Scientist: The target is a histidine-containing phosphotransfer protein from Liliopsida: MAATALREQLNGLVNSMFAEGLLDQQFQQLQMLQDGSTPGFVAEVVTLFCEDSERILTELTKLMDQALVDYSKVDAYVHQLKGSSSSVGAQNVKLACIQFRQFCEENNKEGCVRALNVVKHEYYRLRSKFETMLQLESRIQAYENKQQN

The starting binder is a nanobody: EVQLVESGGGVVQPGRSLRLSCAASGFTLSIYIMHWVRQAPGKGLEWIGNIISERFILYNPSLKSLVTISRDDSTNTLYLQMNSLRAEDTAIYYCARAGEYTVVTLEPRNSLDYWGKGTLVTVSS

In silico complex, binder last:
């Protein structure tokens, strides 16, 4: 009963993320790969995405603080974040990365700073939801493990 | 003229290890999401995993303990390390380049835009 209620909360959270446009259908492909024998796959992918995104955003912030911006390095990091975002279906982060790359191509420092702030906003909005999702998944796993013993 | 050429396949005994290579030309491998996919005799395509960046590598959960994906940017080469091979790992192994934003797929044929010819791995005693 408690695990069933938690799964309903988890499903409701994920459905709301799709409805808000935070996730696209690529996330559904991750869900399809998870089964009873691999119950932690989506959580693992989400955890890796958040860790990689935090690293990239830290490096981008450092690069944009330089008096002379190395746009080649900035573009490389933004490209990585675009790819990571695509892998988890993080639609709005991906779109923000696309806009950021346009400013990199123009060597437009003010545009890049604004674009970095948009990427951060979309990422942290998504991360908040992912953290709740991971907490629900962890609680479900705890109940299911107790039931097996 | 994007080209992907797999190599390193062959006949191996069960329990052994094998490393496959994928030499890329016509593009810089490190800026694309690269995948390994296999097709066992009489079966459909099975996604093995991908490499998004050196720090972000995804594997099919059913294969995660058996495979490692890596790349060498200096030679523009993608690798698949396979360990503890079993007869069921007999397959043609393909490397493939994602379309711009396709990272994980249950339908690799429709999601990946450039493929190598494949390299055959036969696990047989």
């Amino acid at each position: 009963m408690a695990a069933t209620a938690l799964r309903e909360q988890l499903n409701g959270l994920v459905n709301s993320m799709f409805a808000e446009g935070l996730l696209d259908q690529q996330f559904q492909q991750l869900q399809m790969l998870q089964d009873g024998s691999t119950p932690g796959f989506v959580a693992e992918v989400v955890t890796l995405f958040c860790e990689d995104s935090e690293r990239i955003l830290t490096e981008l912030t450092k690069l944009m603080d330089q008096a002379l911006v190395d746009y080649s390095k900035v573009d490389a990091y933004v490209h990585q974040l675009k790819g990571s975002s695509s892998s988890v279906g993080a639609q709005n982060v991906k779109l923000a990365c696309i806009q950021f790359r346009q400013f990199c191509e123009e060597n437009n420092k003010e545009g890049c700073v604004r674009a970095l702030n948009v990427v951060k906003h979309e990422y942290y909005r998504l991360r908040s939801k992912f953290e709740t999702m991971l907490q629900l998944e962890s609680r479900i796993q705890a109940y299911e493990n107790k039931q097996q013993n | 003229e994007v080209q992907l050429v797999e190599s390193g396949g062959g006949v191996v005994q069960p329990g052994r290890s094998l490393r496959l290579s994928c030499a890329a030309s016509g593009f810089t491998l490190s800026i694309y999401i690269m995948h390994w996919v296999r097709q066992a005799p009489g079966k459909g395509l099975e996604w093995i995993g991908n490499i998004i960046s050196e720090r972000f590598i995804l594997y099919n959960p059913s294969l995660k303990s058996l495979v490692t994906i890596s790349r060498d940017d200096s030679t523009n080469t993608l690798y698949l390390q396979m360990n503890s091979l079993r007869a069921e790992d007999t397959a043609i192994y393909y490397c493939a380049r994602a379309g711009e934003y396709t990272v994980v797929t249950l339908e690799p044929r429709n999601s990946l835009d450039y493929w190598g010819k494949g390299t055959l791995v036969t696990v047989s005693s």

Where do they meet?

Colleague: On a mostly helical surface. The structures and outcomes here are computed, so every effect on binding is a prediction. Numbering is sequential along each chain, without an antibody scheme.

The binder's CDR2 loop covers target Val45, Leu48, Phe49, Asp52, Gly83 and Ser84. CDR1 reaches target His79, CDR3 spans Gln26 to Leu33 and Lys82 to Ser87, and the framework meets Leu33, Thr38, Phe41 and Glu44.

Scientist: What does the binder edit p.Arg55Asp do in CDR2?

Colleague: It gives a predicted loss. Binder Arg55 rests against the target's own Arg55, so reversing the charge might seem helpful. But the variant has no reliable pose, and the contacts leave the loss unexplained.

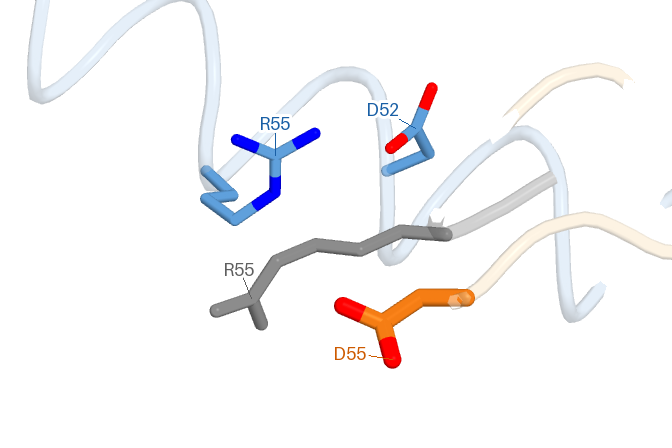
The p.Arg55Asp edit near target Asp52 and Arg55, with the old side chain gray, the new one orange and target residues blue. Only one of the repeated predictions is pictured each time, with dashes for its possible hydrogen bonds; only those that persist from model to model count as bonds in the text.

Scientist: And p.Arg55Lys with p.Phe56Glu?

Colleague: The pair is predicted to destabilize the complex. The binder shifts, and Lys55 makes no lasting contact. Phe56 lay against target Leu48, Phe49, Asp52 and Ser84; Glu56 packs only against Leu48 and brings its negative charge near Asp52. Lost packing and repulsion may both contribute.

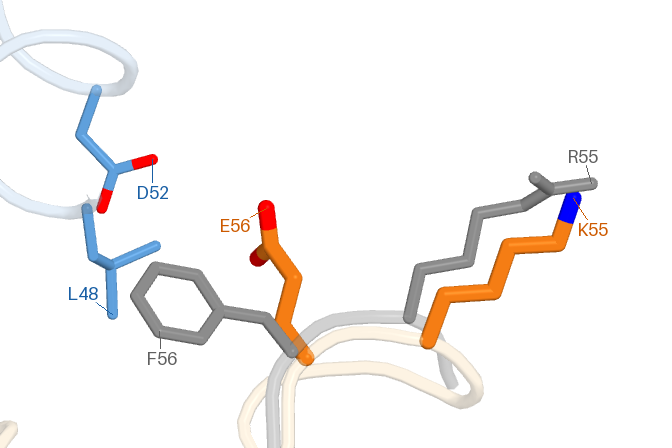
The p.Arg55Lys and p.Phe56Glu edits near target Leu48 and Asp52, with the old binder overlaid on the new pose.

Scientist: What about p.Leu58Ser, also in CDR2?

Colleague: A large predicted loss. Leu58 covers target Val45, and small, polar serine probably cannot replace that hydrophobic contact. The variant cannot be placed with confidence.

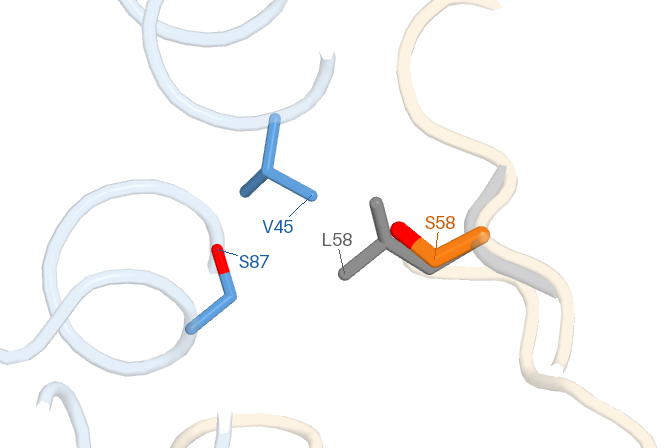
The p.Leu58Ser variant overlaid on the earlier pose, near target Val45 and Ser87.

Scientist: How does p.Ser53Leu fare?

Colleague: It is predicted to destabilize the complex. Ser53 only grazes target Asp52. Leucine may be too bulky or oily for that polar edge, though its placement is uncertain.

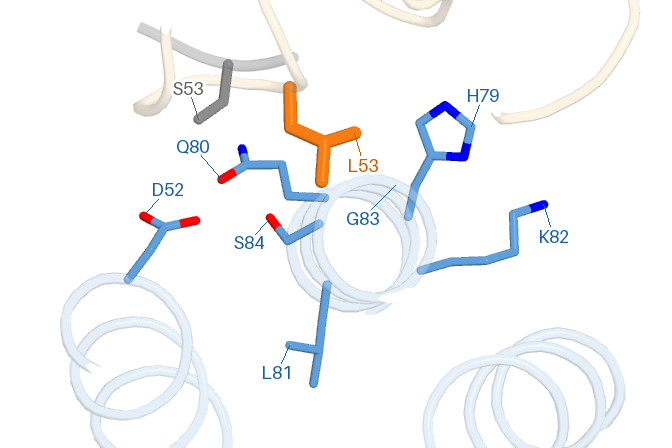
The p.Ser53Leu variant overlaid on the earlier pose, near target Asp52 and His79 through Ser84.

Scientist: And p.Ile31Thr in CDR1 with p.Phe56Ser?

Colleague: That brings a predicted loss, with no dependable pose. Ile31 had a backbone hydrogen bond to target His79, which threonine could in principle keep. Removing the Phe56 ring seems the likelier cause, but the edits are not separated.

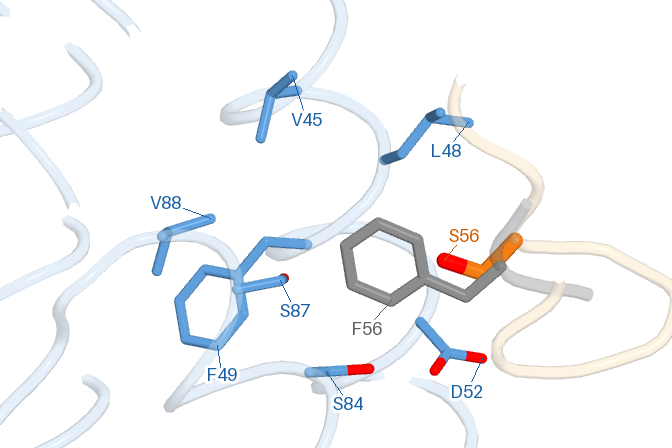
The p.Phe56Ser edit near target Leu48, Phe49, Asp52 and Ser84.

Scientist: What does p.Ile52Leu do in CDR2?

Colleague: It gives a large predicted gain, and this variant becomes the parent sequence. Ile52 touches target Gly83, while Leu52 also reaches Ser84. Moving the branch farther from the backbone probably improves the fit against the shallow surface that glycine leaves on the helix.

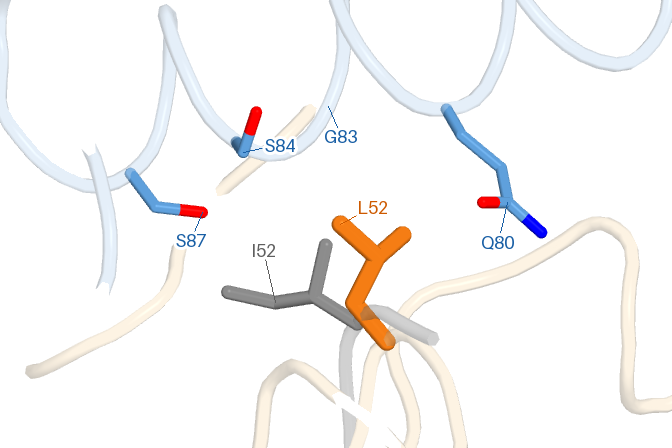
The p.Ile52Leu edit near target Gln80, Gly83, Ser84 and Ser87.

Scientist: What about p.Ser53Glu with p.Phe56His?

Colleague: Together they are predicted to destabilize the complex greatly. Glu53 skims target Gln80 as serine did, but His56 retains only Leu48 from phenylalanine's patch. The binder moves, Leu52 leaves target Ser84, and the backbone bond to target His79 disappears. A smaller, more polar ring may anchor the loop poorly.

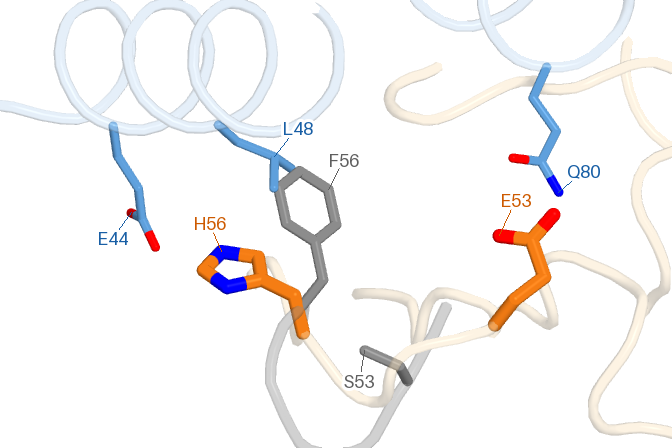
The p.Ser53Glu and p.Phe56His edits near target Glu44, Leu48 and Gln80, with the old binder overlaid on the new pose.

Scientist: And p.Leu52Asn?

Colleague: The predicted loss is large, and no reliable pose emerges. Asparagine is close to leucine in size, so the contact with target Gly83 and Ser84 seems to need a nonpolar side chain.

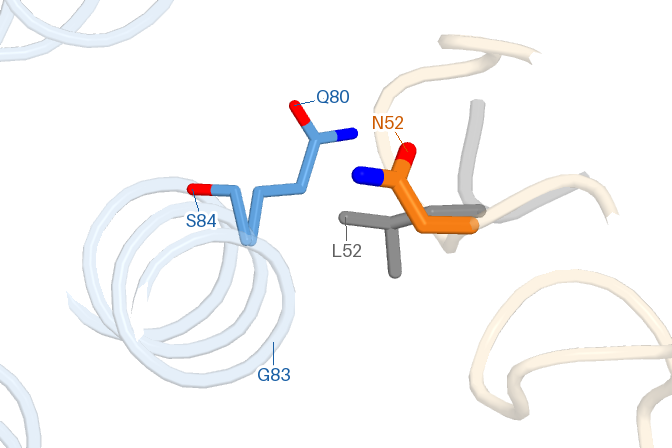
The p.Leu52Asn variant overlaid on the earlier pose, near target Gln80, Gly83 and Ser84.

Scientist: How about p.Leu58Ile with p.Tyr101Asp in CDR3?

Colleague: They are predicted to stabilize the complex, and both join the parent sequence. Ile58 keeps target Val45 and adds Phe41. Asp101 trades tyrosine's packing against target Lys82 and Gly83 for a salt bridge to Lys82. Either the wider hydrophobic contact or the charge pairing could be responsible.

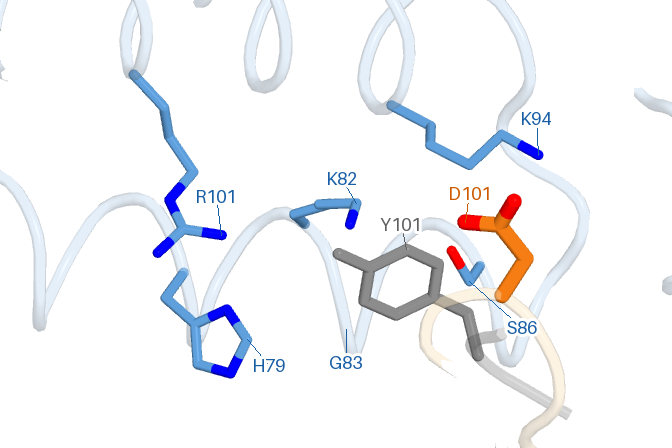
The p.Tyr101Asp edit near target His79, Lys82, Gly83 and Lys94.

Scientist: What follows from p.Phe56Leu with p.Val104Tyr in CDR3?

Colleague: A large predicted loss. Leu56 keeps target Leu48, Phe49 and Ser84, exchanging Ser87 for Asp52. Tyr104 keeps valine's backbone bond to target Gln26 and its contact with Leu30, and adds Ser87. Contacts also appear elsewhere, so they do not explain the result.

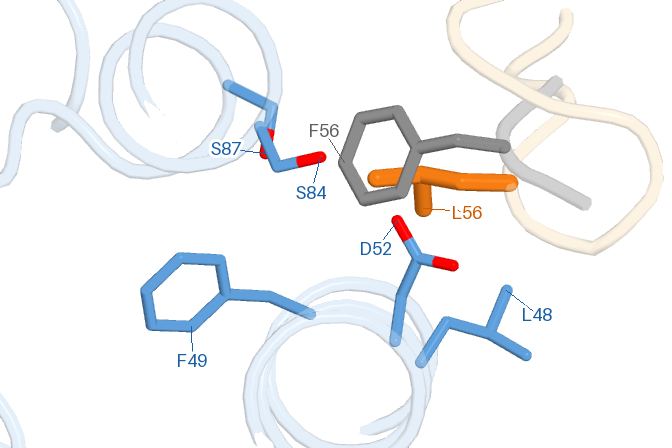
The p.Phe56Leu edit near target Leu48, Phe49, Asp52, Ser84 and Ser87.

Scientist: And p.Leu52Asp?

Colleague: It is predicted to destabilize the complex greatly, leaving the pose uncertain. Burying a charge where leucine meets target Gly83 and Ser84 would probably be costly.

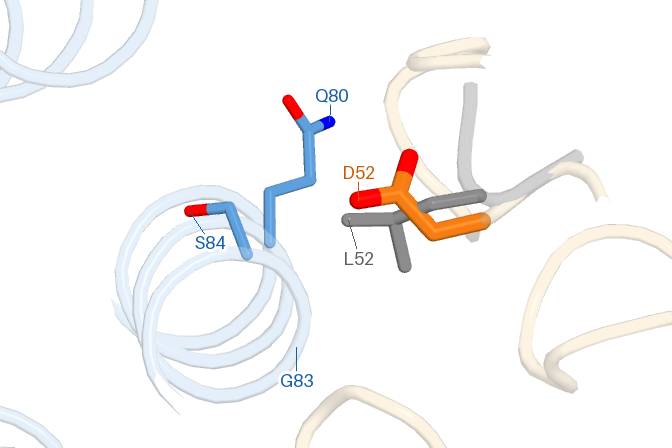
The p.Leu52Asp variant overlaid on the earlier pose, near target Gln80, Gly83 and Ser84.

Scientist: What about p.Ser53Asn with p.Val104Leu?

Colleague: Predicted binding is about the same, so the parent sequence stays. Where serine brushed target Gln80, Asn53 hydrogen-bonds to it and to Asp52. Leu104 keeps target Leu30 but loses the backbone bond to Gln26. These changes may offset each other.

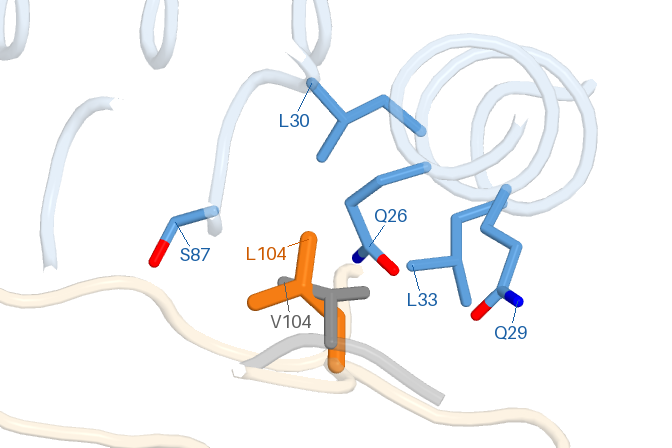
The p.Val104Leu edit near target Gln26, Gln29 and Leu30.

Scientist: How does p.Leu106Ser fare in CDR3?

Colleague: It is predicted to be roughly neutral and is not kept. Serine gives up packing against target Met32 and Leu33, retains the backbone bond to Gln29 and adds a side-chain hydrogen bond there, which may compensate.

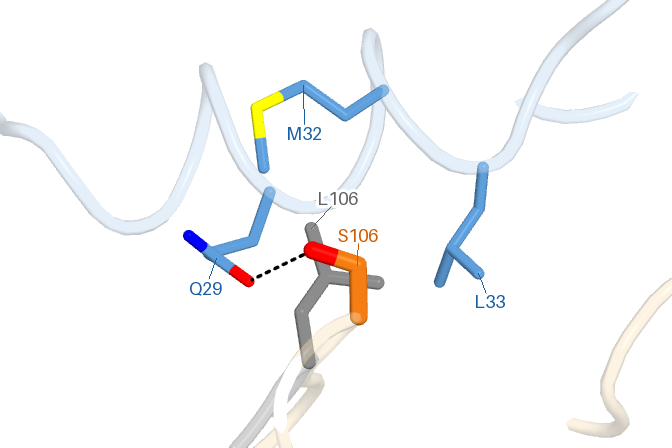
The p.Leu106Ser edit near target Gln29, Met32 and Leu33.

Scientist: And p.Ile31Gln with p.Ile33Asn in CDR1?

Colleague: Little change is predicted, and neither is carried forward. Gln31 preserves the backbone bond to target His79, while Asn33 loses only a marginal touch on Gly83. Neither isoleucine side chain seems essential here.

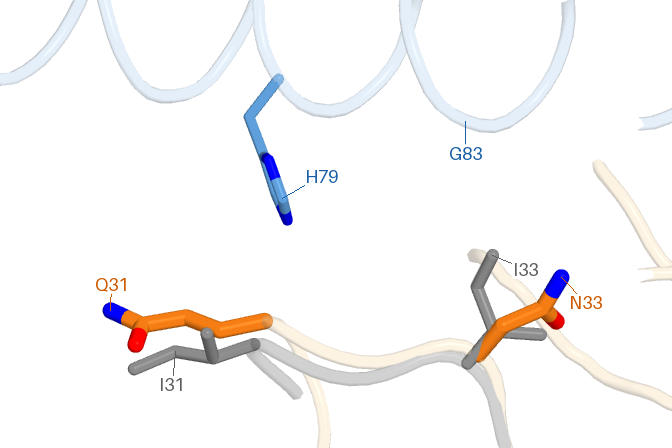
The p.Ile31Gln and p.Ile33Asn edits near target His79 and Gly83.

Scientist: What do p.Ile31Asp and p.Thr102Gly do?

Colleague: They give a predicted gain, and both enter the parent sequence. Asp31 keeps the backbone bond to target His79. In CDR3, Thr102 had no persistent contact, whereas Gly102 lightly touches target Gly83, Ser86 and Ser87. Binder Ile33 settles against Gly83, and Val103 leaves Ser87. Glycine may let the loop sit closer, but neither edit can be credited alone.

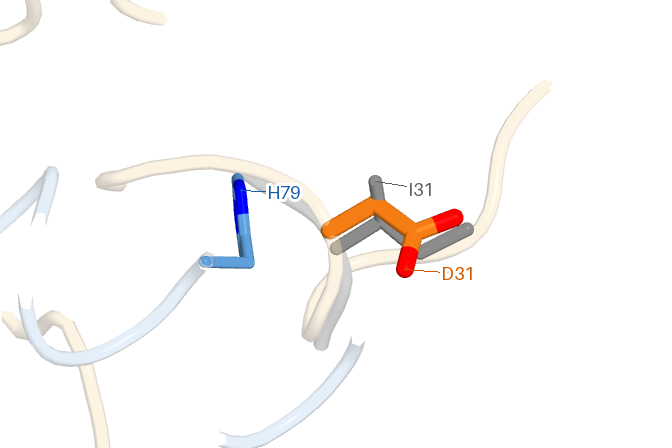
The p.Ile31Asp edit near target His79.

Scientist: How about p.Leu52Asn with p.Thr105Tyr in CDR3?

Colleague: The pair brings a large predicted loss. In a shifted pose, Asn52 replaces packing against target Gln80, Gly83 and Ser84 with a hydrogen bond to Ser84. Thr105 hardly reached target Gln29; Tyr105 makes a backbone bond to it, lies against Leu30 and Leu33, and bonds to the Ser87 backbone. Binder Val104 loses target Leu30. Since p.Leu52Asn alone is also a large predicted loss, it probably dominates.

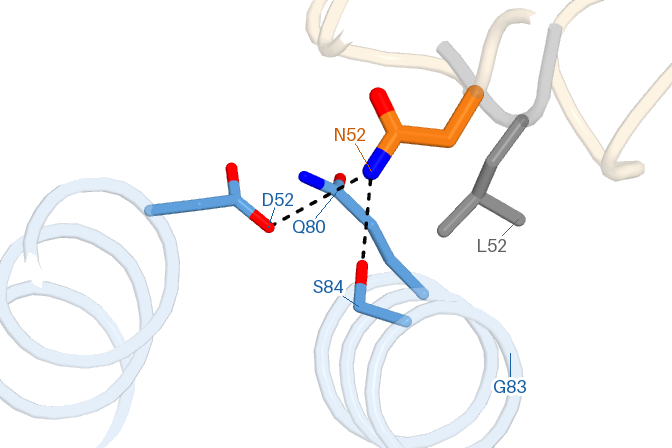
The p.Leu52Asn edit near target Asp52, Gln80, Gly83 and Ser84.

Scientist: Which design is best overall?

Colleague: The one carrying p.Ile31Asp, p.Ile52Leu, p.Leu58Ile, p.Tyr101Asp and p.Thr102Gly, a large predicted gain over the start with a confidently modeled interface: EVQLVESGGGVVQPGRSLRLSCAASGFTLSDYIMHWVRQAPGKGLEWIGNILSERFIIYNPSLKSLVTISRDDSTNTLYLQMNSLRAEDTAIYYCARAGEDGVVTLEPRNSLDYWGKGTLVTVSS

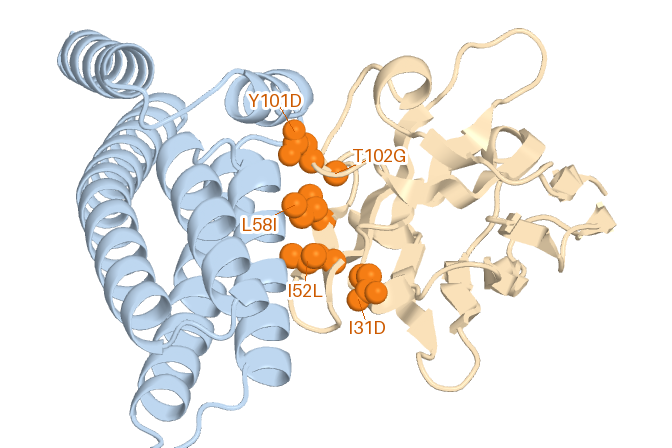
The final complex, with the target pale blue, the binder pale orange and side chains that differ from the start as orange spheres.

Scientist: What does this target want from a binder?

Colleague: The predictions favor well-fitted hydrophobic side chains in CDR2: leucine at 52 against target Gln80, Gly83 and Ser84, phenylalanine at 56 over Leu48 and Phe49, and isoleucine or leucine at 58 on Val45. Every replacement of Phe56 comes with a predicted loss, though always alongside another edit.

Around that core, binder positions 31, 104 and 106 make backbone hydrogen bonds and accept some side-chain variation. Framework Trp47 and Pro61 add packing, and Lys64 pairs with target Glu44. Asp31, Asp101 and Gly102 are favored only as members of paired edits, and the salt bridge to target Lys82 is not evident in the final model.

The predictions argue against polar or charged residues at binder positions 52 and 56, serine at 58, leucine at 53 and aspartate at 55. They favor preserving the CDR2 packing over adding contacts elsewhere.